# Side-chain replacements in a minibinder against a Trametes protease-family protein

The target was a ubiquitin-like protease family profile domain-containing protein from Trametes, possibly just one domain of it.

Target sequence: MAQATKLLDDRLQLVVAQQDLQGHHRRTEHWALVIVSPKSRTADVLQLAGNMDTFHFEALRVSDVLKLGDLCGGCRVGDIAADSVDKLRDRLASHRIILHDKMWDCQDWLLEAIRDLKDEAGGWVQIDSWFTERGLREKLREERELWERADDHFFERLYAQA

Starting minibinder: GLEGFSPEERQELKKARKLIHQRYFRKLRRERLERYGGMYGYSPPEYQVYPSPEIKRRVLELVARENEEAERLIEEEYQEAIAEVRRRQRRR

Modelled complex:
Amino acid sequence: MAQATKLLDDRLQLVVAQQDLQGHHRRTEHWALVIVSPKSRTADVLQLAGNMDTFHFEALRVSDVLKLGDLCGGCRVGDIAADSVDKLRDRLASHRIILHDKMWDCQDWLLEAIRDLKDEAGGWVQIDSWFTERGLREKLREERELWERADDHFFERLYAQA
Amino acid sequence: GLEGFSPEERQELKKARKLIHQRYFRKLRRERLERYGGMYGYSPPEYQVYPSPEIKRRVLELVARENEEAERLIEEEYQEAIAEVRRRQRRR
Repeated sequence: MAQATKLLDDRLQLVVAQQDLQGHHRRTEHWALVIVSPKSRTADVLQLAGNMDTFHFEALRVSDVLKLGDLCGGCRVGDIAADSVDKLRDRLASHRIILHDKMWDCQDWLLEAIRDLKDEAGGWVQIDSWFTERGLREKLREERELWERADDHFFERLYAQA
Repeated sequence: GLEGFSPEERQELKKARKLIHQRYFRKLRRERLERYGGMYGYSPPEYQVYPSPEIKRRVLELVARENEEAERLIEEEYQEAIAEVRRRQRRR
């Protein structure tokens, strides 16, 4: 019990962030996996960047998550040991990328990657037990609706509670 | 700032600023897709792959100017929202 509490203090949150996407043939949002600390708005952003002809893995470190453009919601999907961020980055960097397929994009890439992580042993990464594609899309849709009306914003709420 | 406004008026103005910002940047993003095509894809312009570093620099310079103009227009529209709330205060 005490050891589990100590390990939780060393963990960072995994959040699927959604950014408003205009004019895309299939999607209204771009997805990224953001590694969030409750103590700082500095974060790692792990994503599939580009378009169906140029997709590539991209890892960014941003000084303020709230300055990522066009954020329109997000959803916590799990957590990770603070000393395992590089391991996560390397795992996502090696995840398959499909080019020249208009029915496969950044959302498919991230869903595949998170599903693989859900089966990981050893506790370095934990994906919430509720996680399914349908569950994620329902939660993100709710958060997008709040953003659309300017009623609330997931990341502002997240950092206000810290 | 917003000193001199009630909590309800401050919330109204915060919401107005967010809606104005969303409207301008949604329009701008659609226009960029029409003008520049797939260069903007899913990711913000600074994260996309370009044919050359020179093209990347030129696009980012243009995007920066467009963003600055949009922010100016947003601020102007926001000041009108502030003025409208002040007019309502004076009628009370």

The binder's first helix lay against the target's Trp147 and Ala150, with its basic side chains reaching acidic target residues, including Asp20, Asp70, Asp151 and Glu156. A binder loop met the target around His24, Phe55 and Leu60. All structures and outcomes here reflect a computational view of the interface, not laboratory measurements.

Each variant was made from, and compared with, the best design so far, called the incumbent.

## 1. G41N

Gly41, in the binder's loop, only grazed the target's Leu21 and Gly50. Asparagine brought a large predicted gain and was carried forward.

Asn41 itself just brushed target Leu21, but binder Lys18 gained a hydrogen bond to the target's Ala150 backbone and a salt bridge to its Asp152. Replacing flexible glycine may have steadied the loop, though the local contacts do not explain the gain.

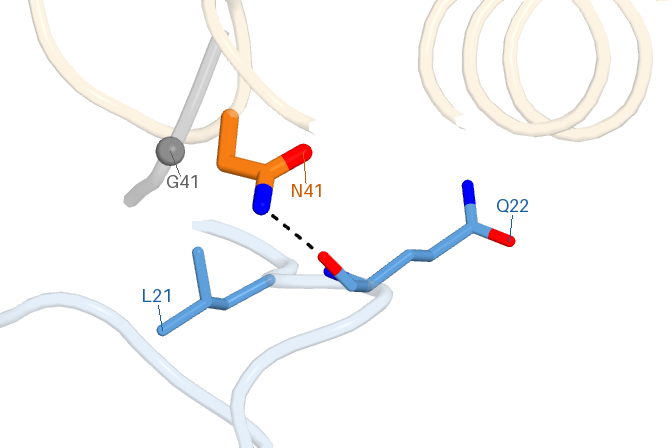
G41N near target Leu21 and Gln22, with the old binder laid onto the new pose, the old side chain gray, the new one orange and target residues blue. Throughout, dashed lines are the polar contacts of just the one model drawn; the text follows the consensus of the predictions, so the two can differ.

## 2. K18R

Lys18, on the binder's first helix, rested against target Ala150, hydrogen-bonded to the Ala150 and Asp151 backbones, and formed salt bridges with Asp152 and Glu156. With arginine, predicted affinity decreased, and the incumbent stayed.

Arg18 kept all these interactions and added packing, so the contacts offer no clear cause.

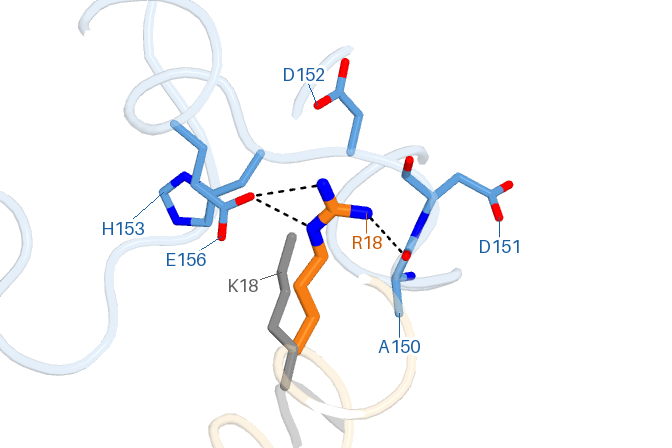
K18R beside target Ala150, Asp151, Asp152 and Glu156.

## 3. K18L

Leucine replaced the same lysine, removing the charge that faced target Asp152 and Glu156. The variant underperformed by a wide margin in silico.

Leu18 lay against the target's Ala150, Asp152 and His153, and the binder shifted. Hydrocarbon packing probably could not repay the lost hydrogen bonds and salt bridges.

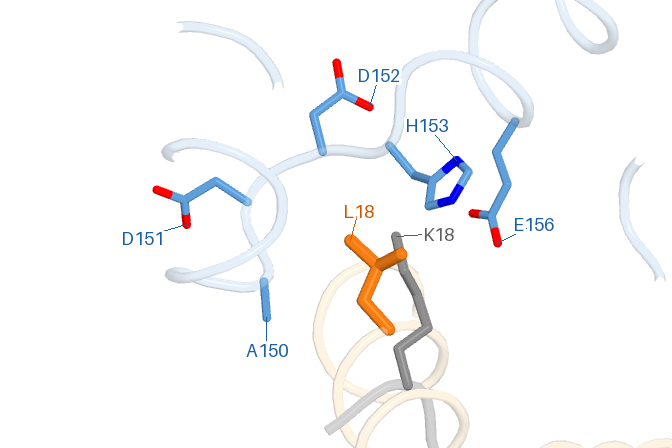
K18L with target Ala150, Asp152 and His153.

## 4. K18W

Tryptophan took Lys18's place beside the target's Ala150 and its acidic neighbours. The predicted effect was strongly negative.

Trp18 retained only the packing against target Ala150, suggesting that a bulky neutral ring poorly suits a patch lined with oxygen atoms.

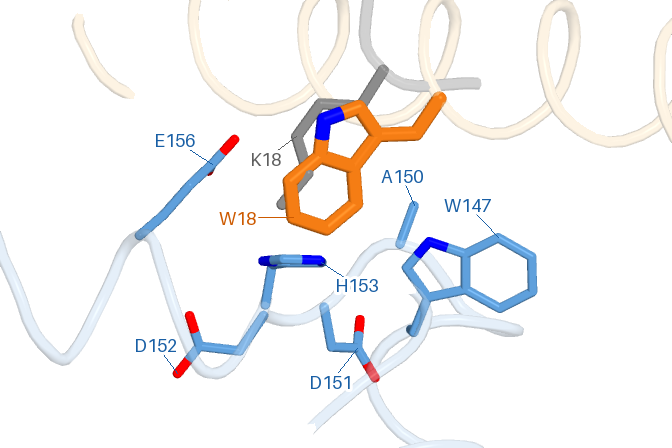
K18W near target Trp147, Ala150, Asp152 and Glu156.

## 5. K18Y+R26K

This variant changed both Lys18, at the acidic patch, and binder Arg26, which paired with target Asp20 and touched the target's Gln22 and Trp147. A large predicted loss followed, leaving the incumbent in place.

The binder could not be placed reliably, so its new contacts were unknown. Losing Lys18 was a plausible cause, but the two effects could not be separated.

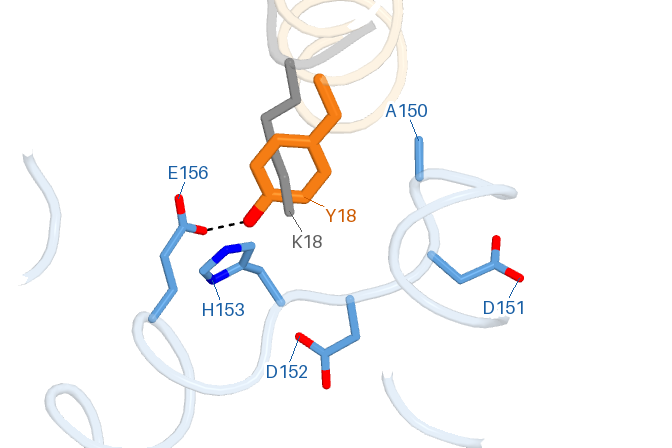
K18Y with target Ala150, Asp152 and Glu156.

## 6. R29N+R30L

Further along the binder's helix, Arg29 formed a salt bridge with target Asp70, while Arg30 hardly reached target Gln22. The pair outperformed the incumbent in silico, and both replacements were kept.

Asn29 hydrogen-bonded to target Asp70, and Leu30 settled against target Gln22. Shorter, less flexible side chains may cost less to fix against these target loops, although neither replacement could be credited alone.

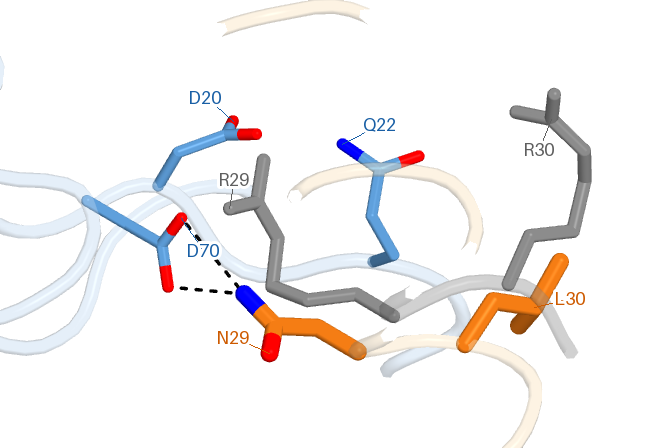
R29N+R30L facing target Asp20, Gln22 and Asp70.

## 7. R26K+L33S

Binder Arg26 bridged to target Asp20 and leaned on Trp147, close to the target's similarly charged Arg144. Binder Leu33 skimmed target Gln22. Together the replacements were predicted to strengthen binding, and this variant became the incumbent.

Lys26 lost the salt bridge but packed against the target's Gln22 and Trp147, still near Arg144. Ser33 made only glancing contact, and binder Asn29 gained packing against target Gln22. A closer fit around that glutamine may have helped, with each replacement's share unknown.

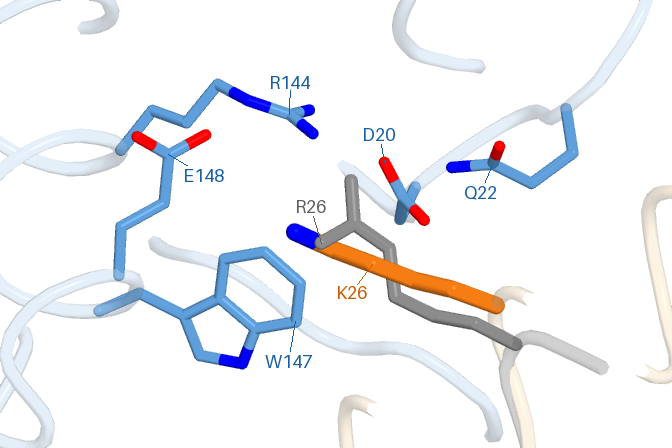
R26K among target Asp20, Gln22, Arg144 and Trp147.

## 8. K18R

Arginine was tried in the new incumbent, where Lys18 bonded to the target's Ala150 backbone, Asp152 and Glu156. The result was a predicted loss, so lysine stayed.

Arg18 kept its salt bridge to target Glu156 but not to Asp152. Since variant 2 had fallen behind with both intact, lysine's compact charged tip may simply fit better.

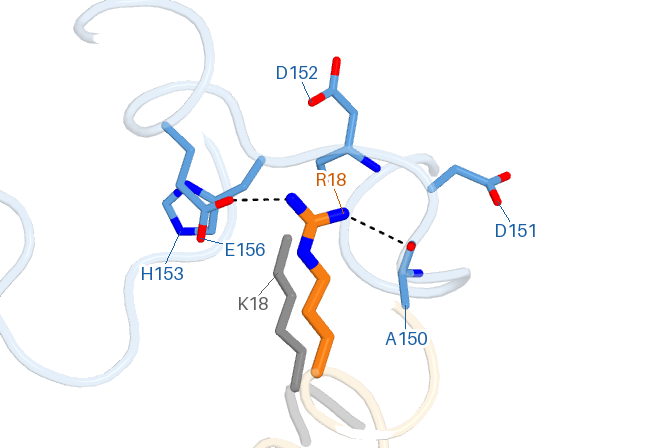
K18R against target Ala150, Asp152 and Glu156.

## 9. K26F+N29K

Binder Lys26 lay against target Gln22 and Trp147, and binder Asn29 hydrogen-bonded to target Asp70. Predicted affinity decreased sharply when both were replaced.

Lys29 made salt bridges to target Asp20 and Asp70, but Phe26 lost target Trp147, and binder Leu30 no longer packed against target Gln22. The lost packing may have outweighed the new charge pairs.

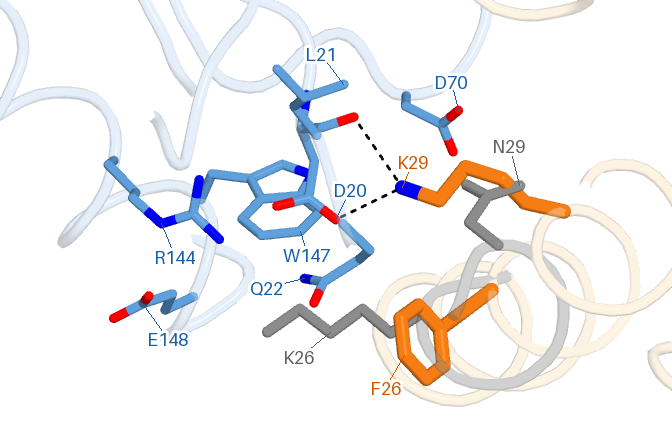
K26F+N29K with target Asp20, Gln22, Asp70 and Trp147.

## 10. N41Q

Glutamine lengthened binder Asn41, which by then had no consistent target contact. Predicted affinity was essentially unchanged, and asparagine was retained.

Gln41 hydrogen-bonded to the target's Gly23 backbone and touched its His24. Such bonds may do little more than replace bonds to water.

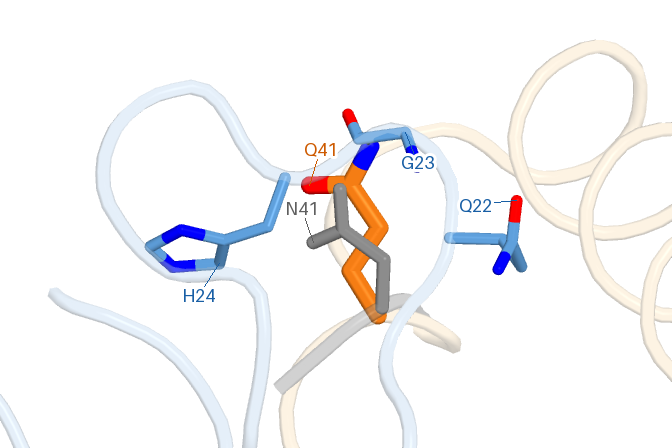
N41Q beside target Gln22, Gly23 and His24.

## 11. L30V

Binder Leu30, which rested on target Gln22, was shortened to valine. The predicted effect was neutral, and the incumbent stood.

Val30 preserved that contact, so either aliphatic side chain seemed sufficient.

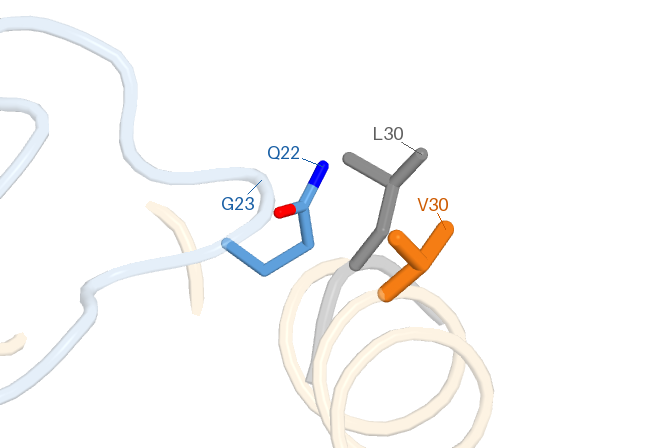
L30V next to target Gln22 and Gly23.

## 12. Y47R

Tyr47, in the binder's loop, lay against Leu60 on a target strand. The arginine variant roughly matched the incumbent in silico and was not adopted.

Arg47 instead met target Glu58 through packing and a salt bridge, apparently an even trade.

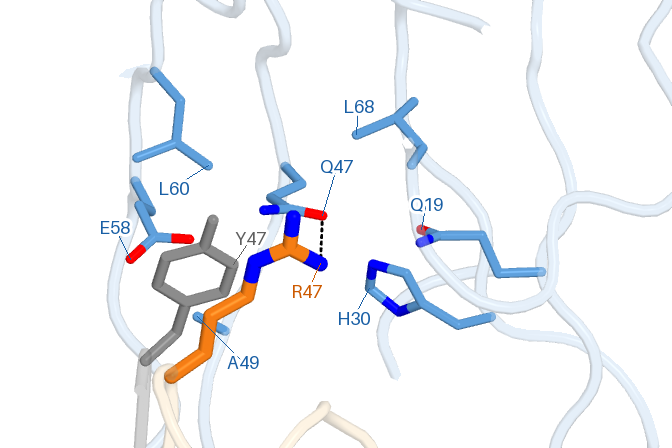
Y47R near target Glu58 and Leu60.

## 13. F25Y+Y42Q

Binder Phe25 lightly touched target Asp70, as binder Tyr42 did target Leu21 and His30. Replacing both made little predicted difference, and neither change was kept.

Tyr25 remained marginal, while Gln42 hydrogen-bonded to target His24 and packed against it and Phe55. These contacts do not explain the lack of a gain.

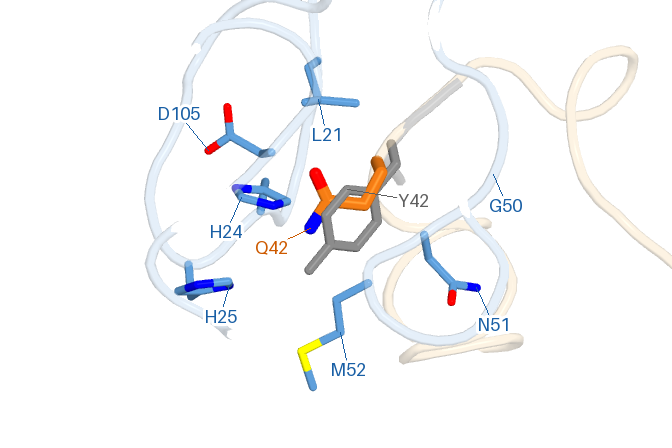
Y42Q with target Leu21, His24 and Gly50.

## 14. K26H

Histidine replaced binder Lys26, which spanned target Gln22 and Trp147. The change was predicted to weaken binding and was dropped.

His26 hydrogen-bonded to target Gln22 but lost Trp147, a contact that lysine's long, flexible chain probably reached more easily.

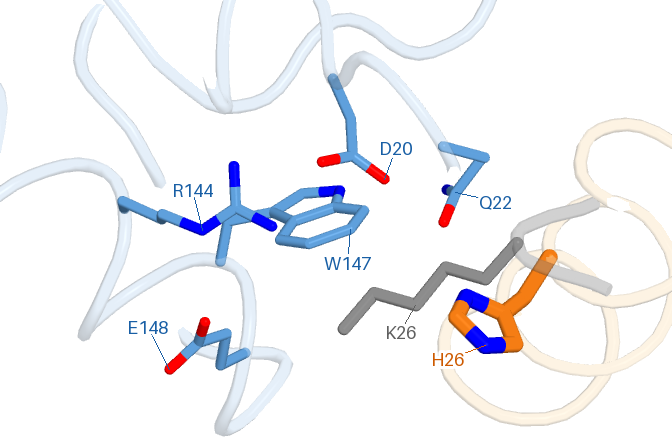
K26H near target Gln22, Arg144 and Trp147.

## 15. K26Y

Tyrosine was placed where Lys26 met the same target residues, Gln22 and Trp147. This variant underperformed in silico.

Tyr26 packed only against target Gln22. Like phenylalanine and histidine, it gave up target Trp147, supporting the inference that this contact mattered.

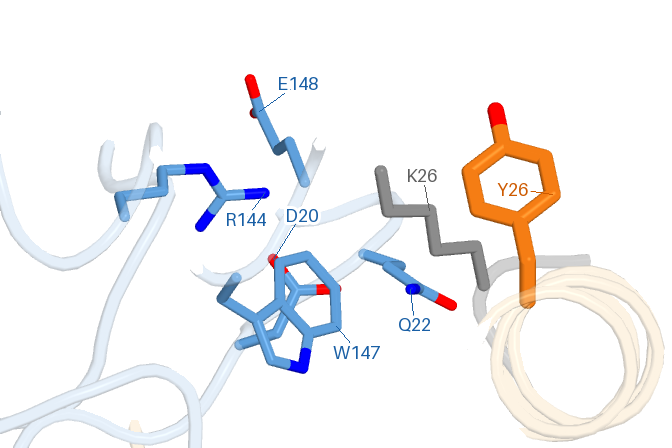
K26Y near target Gln22, Arg144 and Trp147.

## The final design and what the target wants

Variant 7 was the overall best, carrying R26K+R29N+R30L+L33S+G41N for a large predicted gain over the start.

Final sequence: GLEGFSPEERQELKKARKLIHQRYFKKLNLERSERYGGMYNYSPPEYQVYPSPEIKRRVLELVARENEEAERLIEEEYQEAIAEVRRRQRRR

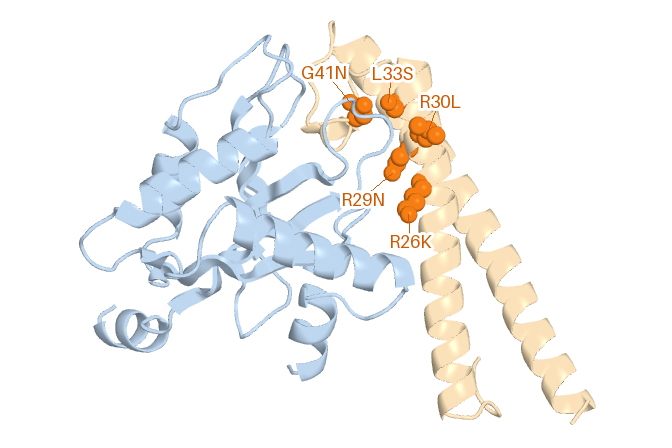
The final complex, with the target pale blue, the binder pale orange and side chains that differ from the start as orange spheres.

The predictions favor an interface carried by the binder's first helix, with lysine at position 18 facing the target's Ala150 backbone, Asp152 and Glu156. Binder Lys15, Leu19 and Gln22 also contacted the target's Trp147 to Asp151 stretch, but were never varied.

They also favor a long, flexible side chain at binder position 26 that reaches target Trp147, and leucine or valine at 30 against target Gln22. Lys26, Asn29, Leu30 and Ser33 arrived in pairs, so their individual benefits remain uncertain. In the binder's loop, an amide side chain is preferred to glycine at 41, while 42 and 47 tolerated the polar replacements tried.

The predictions argue against arginine or hydrophobic residues at 18, rings at 26, and assuming that an added salt bridge or hydrogen bond will improve a design.